User: The target is the TnpV protein from Actinomycetota: MNRYAQLAMTHWQRWAPSRVRALYDPVAFFTDLGEQVQAQVSDLARLLAGPDPARETYSQKVARLQTATRTAEEVVMAQLVWTPAPELTLAEAREEWEQTRPSDEALISWAERIQDCPDLMGSTAELEDKAKTWAVTPEFLTSLVAAPIPRKFVAENQATMAEAATLRFLREVR
The starting design is an 81-residue minibinder: SAYDKLSEKTREKLRELRETLRRDPQEMARAAISFLIRLLEDKSISPEEKRAAFEVLAQIYEDNGMGREAALYRKVARMVQ

The two are predicted to dock like this:
């Protein structure tokens, strides 16, 4: 079972378990779906990338191919995988997500580790990836690390943290 | 305006997709991806017609309250060369 099959099965089991139970053979269904997704992503990414531009550098080619692949994945996953409406209300789904999500404590602990060892901060790209994961800006993370007491900073910025949590939840229900 | 740039064959296919979305959204998803791939592969169709077709497809989704899908197909239209 490929990665797309696993993502699809996890999503459907989480948000539409009655549809999964109604399937004659769930393992076969998601295996076939994952293979279809892989094939269509590969075909669409090739077509969206198009022919190589004249005078394209290696870095420009890598970026173009990555953009084509990400766009192909977005289209195919939106159409074939993220399709079931949640069987819970949004309020019920939010409550269940809240019980299993990483807490604000994880972000506070990260900031405290960086304060103890600044070399763990990593690259600008790693910071941007973390900001994306937590649905905050890279500037917010920089401010958090620079705060005298990160726990107090988070407490003083609860509106930002609540908005970020809502955005992360909405990513899950798609 | 985008619709005016389309051949009658492409217009007919998009009308079929619009009806499919109303009747069977799950089938629409597969049909839309197949349409996208076939249109991009067809070298006899100009890039301008391809972009217009994907804009019309995005509008079909938007008219049915599916803004995320509409945005994705508009992104695809912008990538057509």
């Amino acid at each position: 079972m490929n990665r797309y099959a696993q993502l699809a099965m996890t999503h459907w089991q989480r948000w539409a378990p009655s549809r999964v139970r109604a399937l004659y053979d769930p393992v076969a269904f998601f295996t076939d779906l994952g293979e279809q997704v892989q094939a269509q992503v590969s075909d669409l990414a090739r077509l969206l990338a198009g022919p190589d531009p004249a005078r394209e550098t290696y870095s420009q080619k890598v970026a173009r191919l990555q953009t084509a692949t990400r766009t192909a994945e977005e289209v195919v996953m939106a159409q074939l995988v993220w399709t079931p409406a949640p069987e819970l209300t949004l309020a019920e789904a939010r409550e269940e997500w809240e019980q299993t999500r990483p807490s604000d404590e994880a972000l506070i602990s990260w900031a405290e580790r960086i304060q103890d060892c600044p070399d763990l901060m990593g690259s600008t790209a790693e910071l941007e990836d973390k900001a994306k994961t937590w649905a905050v800006t890279p500037e917010f993370l920089t401010s958090l690390v620079a705060a005298p007491i990160p726990r107090k900073f988070v407490a003083e910025n609860q509106a930002t943290m609540a908005e970020a949590a809502t955005l992360r939840f909405l990513r899950e229900v798609r | 305006s985008a619709y005016d740039k389309l051949s009658e064959k492409t217009r007919e296919k998009l009308r079929e997709l619009r009806e499919t979305l109303r009747r069977d959204p799950q089938e629409m998803a597969r049909a839309a991806i197949s349409f996208l791939i076939r249109l991009l592969e067809d070298k006899s169709i100009s890039p301008e017609e391809k972009r217009a077709a994907f804009e019309v497809l995005a509008q079909i989704y938007e008219d049915n309250g599916m803004g995320r899908e509409a945005a994705l197909y508009r992104k695809v239209a912008r990538m057509v060369q």
How does it sit?

Model: All structures and effects described here come from computational prediction, not measurement. The binder rests mainly on its helices 2 and 4. From helix 2, Leu36, Ile37 and Leu40 cover target Leu44 and Leu47, while Ile33 meets target Gln79 and Leu80. From helix 4, Leu72 and Tyr73 lie against target Val75, and Lys75 forms a salt bridge with target Glu74. Both Tyr73 and helix 3's Tyr61 hydrogen-bond to target Gln79.

User: Taking that as the parent, what does Tyr73→His do?

Model: Predicted binding is reduced. Tyr73 packs against target Val75 and hydrogen-bonds to Gln79, whereas the mutant has no reliable docked arrangement. Histidine is shorter and more polar, so it may be unable to serve both partners. The parent stays.

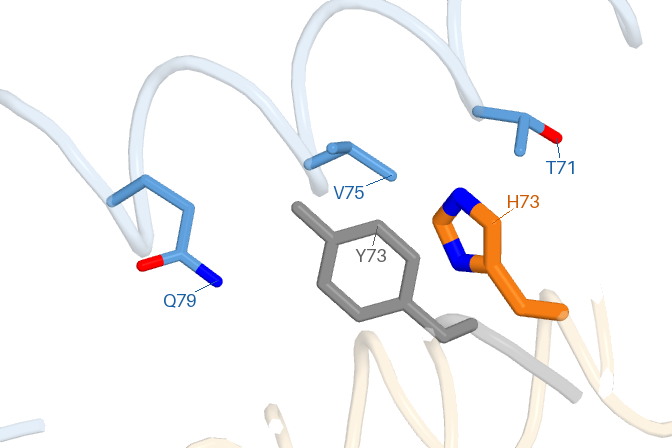
Tyr73→His is overlaid near target Thr71, Val75 and Gln79, with the old side chain gray, the new one orange and target residues blue. In every panel, a dashed line is a polar contact in that particular model; the text follows the consensus of the predictions, so the two can differ.

User: What about Met28→Ala, in helix 2?

Model: Predicted affinity increases greatly, and this mutant becomes the parent. Neither residue keeps a steady contact with the target, although binder Tyr61 now packs against target Gln79 as well. The effect is probably indirect: alanine is small and favors helices, and may let the binder settle better.

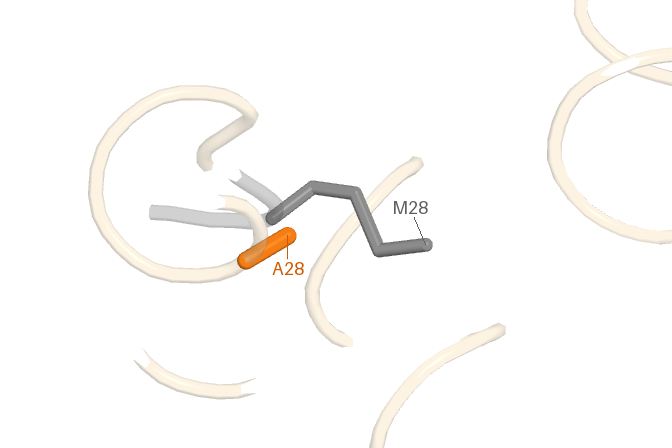
Met28→Ala is shown with no target residue near enough to draw.

User: And Ala29→Gly + Arg30→Phe + Ile37→Leu + Glu69→Asp?

Model: This mutant is predicted to bind more tightly, so all four carry forward. Arg30 only grazes target Gln36 and Leu80, but Phe30 packs against both and target Leu33, an aromatic ring suiting that largely nonpolar patch. Leu37 trades target Leu47 for Asp43 and Leu44. Gly29 gives up alanine's packing on target Gln79, and position 69 remains peripheral. Elsewhere, binder Gln26 gains target Trp12, and binder Ile33 exchanges target Leu80 for Val75. No single mutation can take the credit.

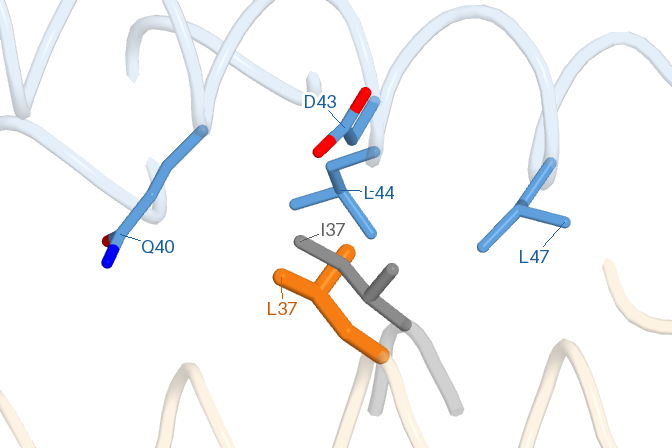
Ile37→Leu appears with target Gln40, Asp43, Leu44 and Leu47.

User: How does Pro25→Met + Gln26→Arg + Glu41→Gln + Tyr61→Ile fare?

Model: Predicted binding is sharply reduced, and the parent stands. In the parent, Pro25 brushes target Thr83, Gln26 meets target Trp12 and Arg19, Glu41 rests on target Leu47, and Tyr61 hydrogen-bonds to target Gln79. The mutant yields no dependable placement. Arg26 might repel target Arg19, and isoleucine cannot make tyrosine's hydrogen bond, but these effects are not separable.

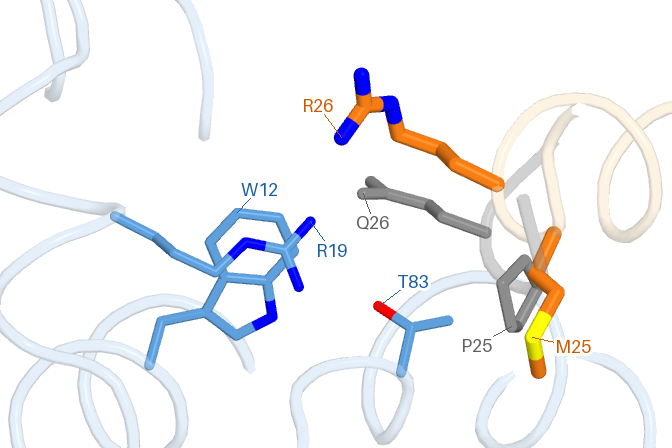
Gln26→Arg and Pro25→Met are drawn with target Trp12, Arg19 and Thr83.

User: What happens with Leu72→Glu, in helix 4?

Model: Predicted affinity decreases steeply, so it is dropped. Leu72 packs against target Glu74 and Val75. The mutant docks differently, with Glu72 against target Leu90, Ala91 and Arg94, forming a salt bridge with the arginine. A carboxylate probably fits poorly between a nonpolar valine and another acid, and the new bridge does not compensate.

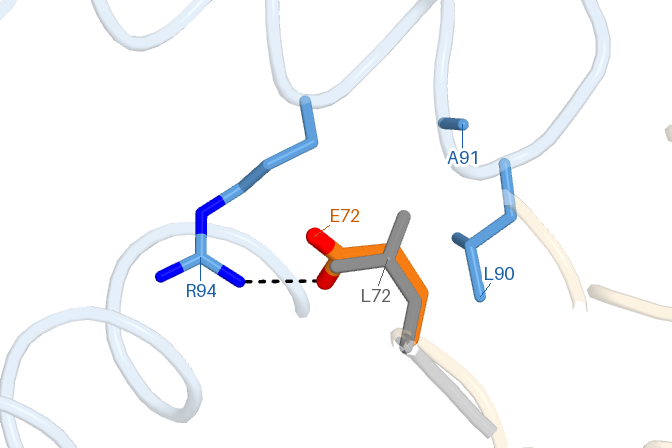
Leu72→Glu is overlaid beside target Leu90, Ala91 and Arg94.

User: And Met66→Trp, in a loop?

Model: The mutant is predicted to bind far more weakly, with no trustworthy pose, and is set aside. Met66 has no steady target contact, so lost contacts do not explain this. The bulky ring might disturb the loop leading into helix 4.

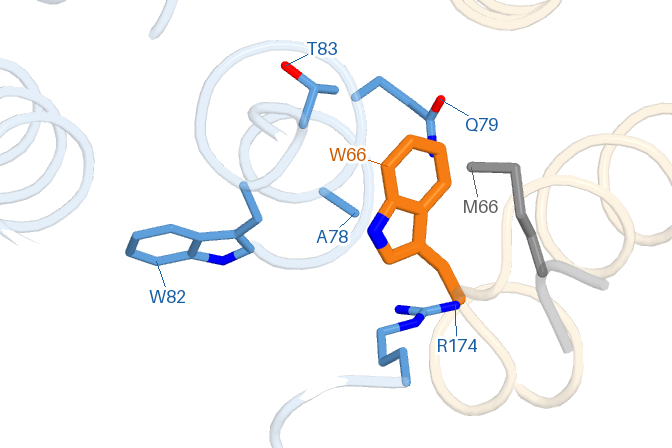
Met66→Trp is overlaid near target Ala78, Gln79, Trp82, Thr83 and Arg174.

User: What of Gln26→Asn + Gly29→Val + Leu40→Gln + Tyr73→His?

Model: There is a large decrease in predicted affinity, so the parent remains. The binder shifts to another pose. Asn26 leaves target Trp12 and Arg19 to hydrogen-bond with the backbone of target Leu88, and Val29 meets target Leu90. Gln40 and His73 lose their predecessors' packing on target Leu47 and Gln79, respectively. His73 is already unfavorable alone, and making position 40 polar may add to the cost.

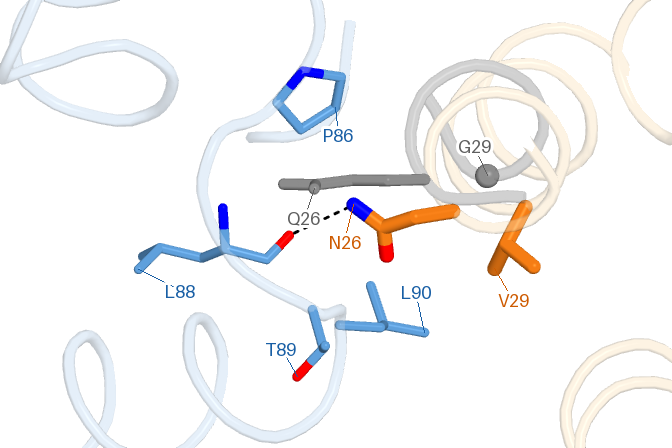
Gln26→Asn and Gly29→Val are overlaid by target Pro86, Leu88, Thr89 and Leu90.

User: How about Asp69→Gln?

Model: Predicted binding is much reduced, and Asp69 stays. It only skims target Ala78 and Gln79, yet the mutant cannot be placed with confidence. The contacts offer little explanation. Since the starting design has glutamate here, negative charge may matter, perhaps near the beginning of helix 4, where acids tend to stabilize a helix.

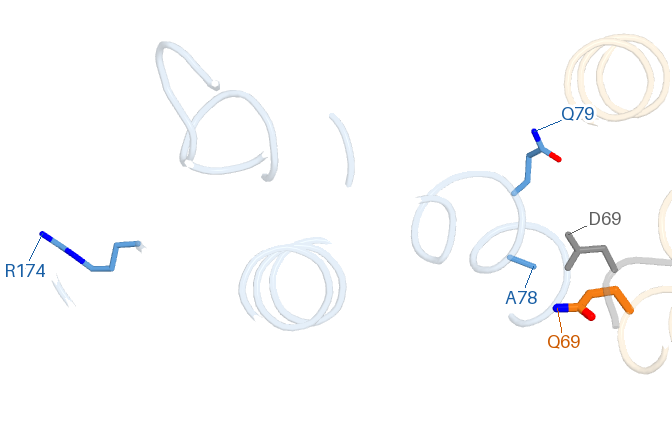
Asp69→Gln is shown with target Ala78, Gln79 and Arg174.

User: What does Leu37→Met + Glu41→Arg + Leu72→Phe + Lys75→Arg give?

Model: It is predicted to bind much more weakly and is not kept. In the parent, Leu37 and Glu41 cover target Asp43, Leu44 and Leu47, while Leu72 and Lys75 engage target Thr71, Glu74 and Val75. No convincing pose survives. Altering side-chain shapes on both helices may spoil the fit, though the responsible mutation is unclear.

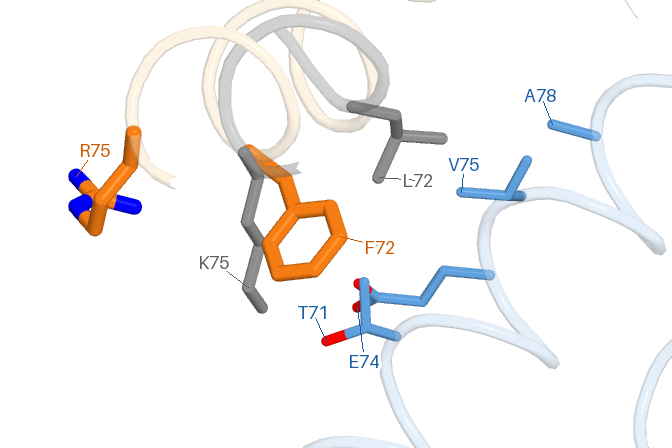
Leu72→Phe and Lys75→Arg are overlaid near target Thr71, Glu74, Val75 and Ala78.

User: And Phe30→Tyr?

Model: Predicted affinity decreases markedly, leaving the parent in place. Phe30 nestles against target Leu33, Gln36 and Leu80, but the mutant's docking is uncertain. Tyrosine adds only a hydroxyl, which suggests that this patch lacks room for it or a partner to satisfy it.

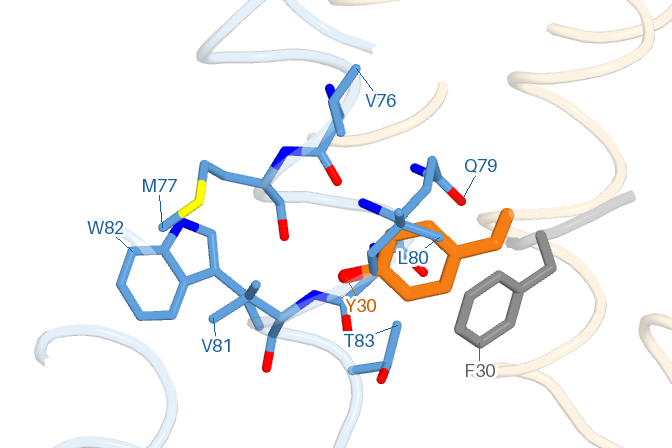
Phe30→Tyr is overlaid near target Val76, Gln79, Leu80 and Trp82.

User: What does Leu37→Met do by itself?

Model: Predicted binding is strongly reduced, so Leu37 is retained. Met37 keeps target Asp43 and Leu44 and adds Leu47, but binder Ile33 loses target Val75. The longer, flexible chain may nudge helix 2 out of place. An extra contact need not mean a better fit.

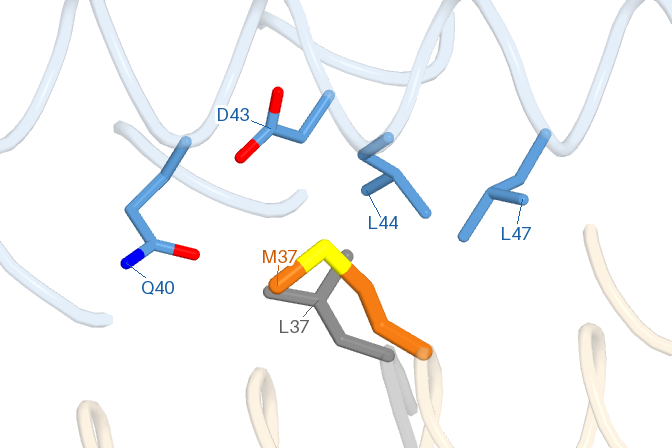
Leu37→Met appears among target Gln40, Asp43, Leu44 and Leu47.

User: How does Lys75→Gly turn out?

Model: The mutant is predicted to bind more weakly, and the parent holds. Lys75 lays its chain against target Thr71 and pairs its charge with target Glu74. Glycine does neither, and may also loosen helix 4.

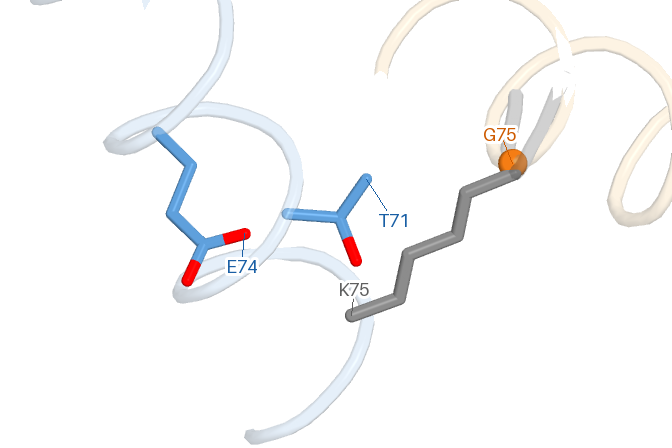
Lys75→Gly is drawn with target Thr71 and Glu74.

User: What about Leu72→His?

Model: Predicted affinity decreases by a wide margin, so Leu72 stays. Its packing on target Glu74 and Val75 gives way to an unresolved pose. Together with the glutamate result, this suggests that the spot prefers an aliphatic side chain to a polar one.

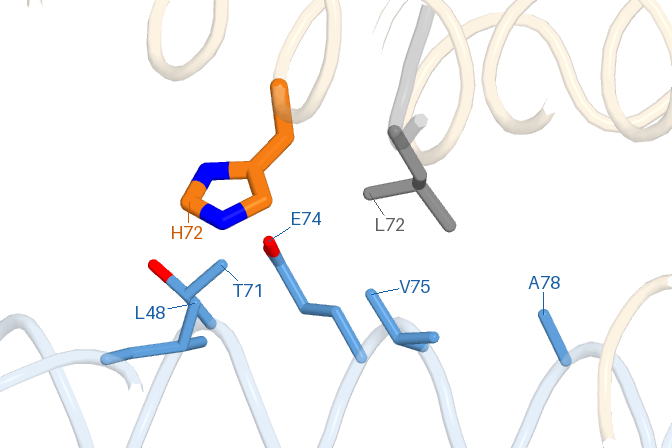
Leu72→His is overlaid near target Thr71, Glu74, Val75 and Ala78.

User: And Phe30→Tyr + Glu41→Asp + Tyr61→Glu + Tyr73→Trp?

Model: Predicted binding is greatly reduced, and none carries forward. Tyr30 keeps target Gln36 and Leu80 but loses Leu33. Glu61 only grazes target Gln79, without tyrosine's hydrogen bond. Asp41 still meets target Leu47, and Trp73 adds target Val75 to Gln79. Binder Leu36 gains target Leu44, while binder Ile33 loses target Val75. Tyr30 is costly alone and could account for much of this.

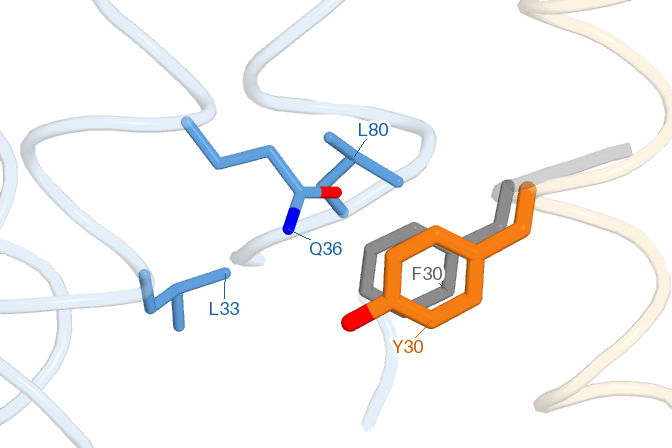
Phe30→Tyr is shown with target Leu33, Gln36 and Leu80.

User: What is the effect of Ile33→Met, in helix 2?

Model: Predicted binding is improved, making this the parent. Ile33 touches target Gln40, Val75, Val76 and Gln79, whereas Met33 gives up Gln40 and reaches Leu80. Its unbranched chain plausibly fits this nonpolar surface better. Binder Leu36 also picks up target Leu44, and binder Leu37 gains target Gln40, although binder Glu41 now lies near the like-charged target Asp43.

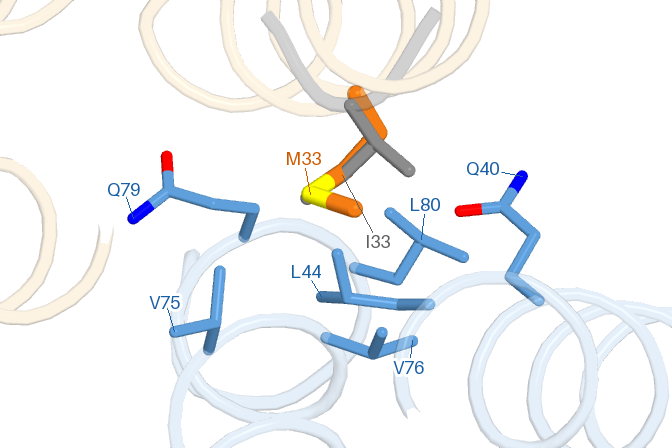
Ile33→Met appears with target Gln40, Val75, Val76, Gln79 and Leu80.

User: How about Phe30→Trp + Leu37→Tyr + Met79→Trp + Gln81→Val?

Model: This mutant is predicted to bind far more weakly and is discarded. In the parent, Phe30 and Leu37 anchor helix 2, Met79 packs against target Leu48 and Thr71, and Gln81 brushes target Gly50 and Pro51. The mutant finds no credible pose. Three larger aromatic side chains may overcrowd the interface, but none is tested alone.

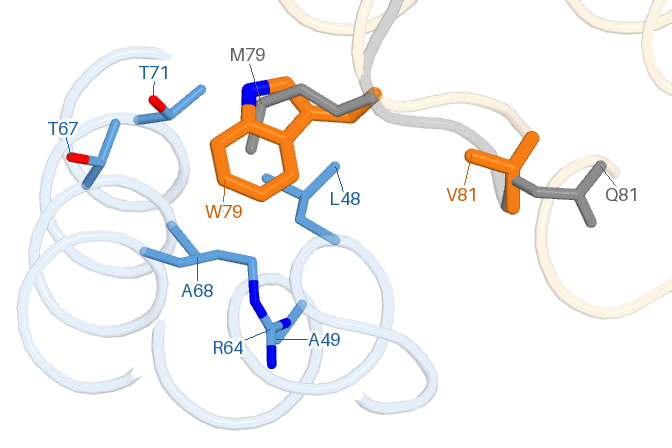
Met79→Trp and Gln81→Val are drawn near target Leu48, Thr67, Ala68 and Thr71.

User: And Gln26→Glu?

Model: Predicted binding is essentially unchanged, so the parent is kept. Gln26 packs against target Trp12 and Thr83 and hydrogen-bonds to target Arg19. Glu26 retains Thr83 and forms a salt bridge with Arg19 but loses Trp12, so gain and loss may cancel.

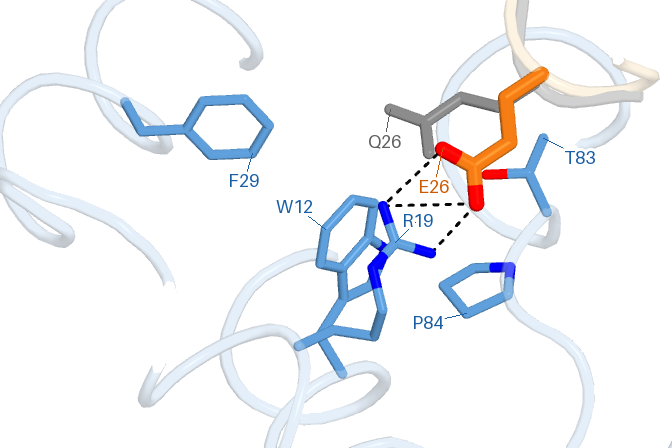
Gln26→Glu is shown with target Trp12, Arg19 and Thr83.

User: Which design is best overall?

Model: The one carrying Met28→Ala + Ala29→Gly + Arg30→Phe + Ile33→Met + Ile37→Leu + Glu69→Asp. It has a confidently modelled interface and is predicted to bind far more tightly than the start.
Its sequence is: SAYDKLSEKTREKLRELRETLRRDPQEAGFAAMSFLLRLLEDKSISPEEKRAAFEVLAQIYEDNGMGRDAALYRKVARMVQ

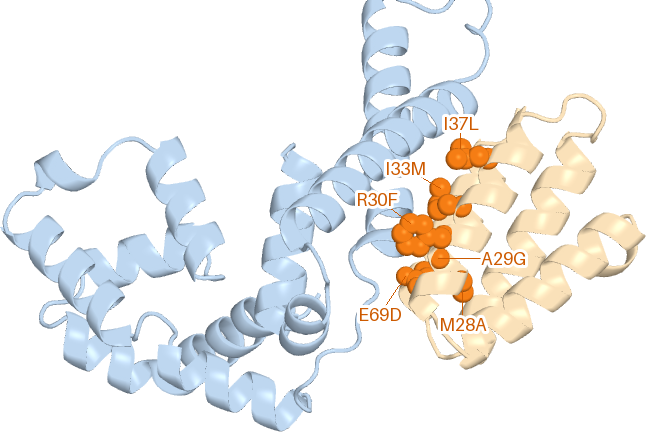
The final complex shows the target in pale blue, the binder in pale orange and the changed side chains as orange spheres.

User: What does this target want from a binder?

Model: The predictions favor closely fitted nonpolar side chains: Phe30 against target Leu33 and Leu80, Met33 over target Val75, Val76 and Leu80, and Leu72 on target Val75. Binder Leu36, Leu37, Leu40 and Met79 cover the target's Leu44, Leu47 and Leu48.

Polar contacts frame that core. Binder Tyr61 and Tyr73 hydrogen-bond to target Gln79, binder Lys75 pairs with target Glu74, and binder Glu41 with target Arg46. Glutamine or glutamate at binder position 26 suits target Arg19. With little or no target contact, the binder's Ala28, Met66 and Asp69 are also favored.

The predictions argue against polar residues at binder position 72, tyrosine at 30, methionine at 37, histidine at 73, glycine at 75, and adding several bulky aromatics at once.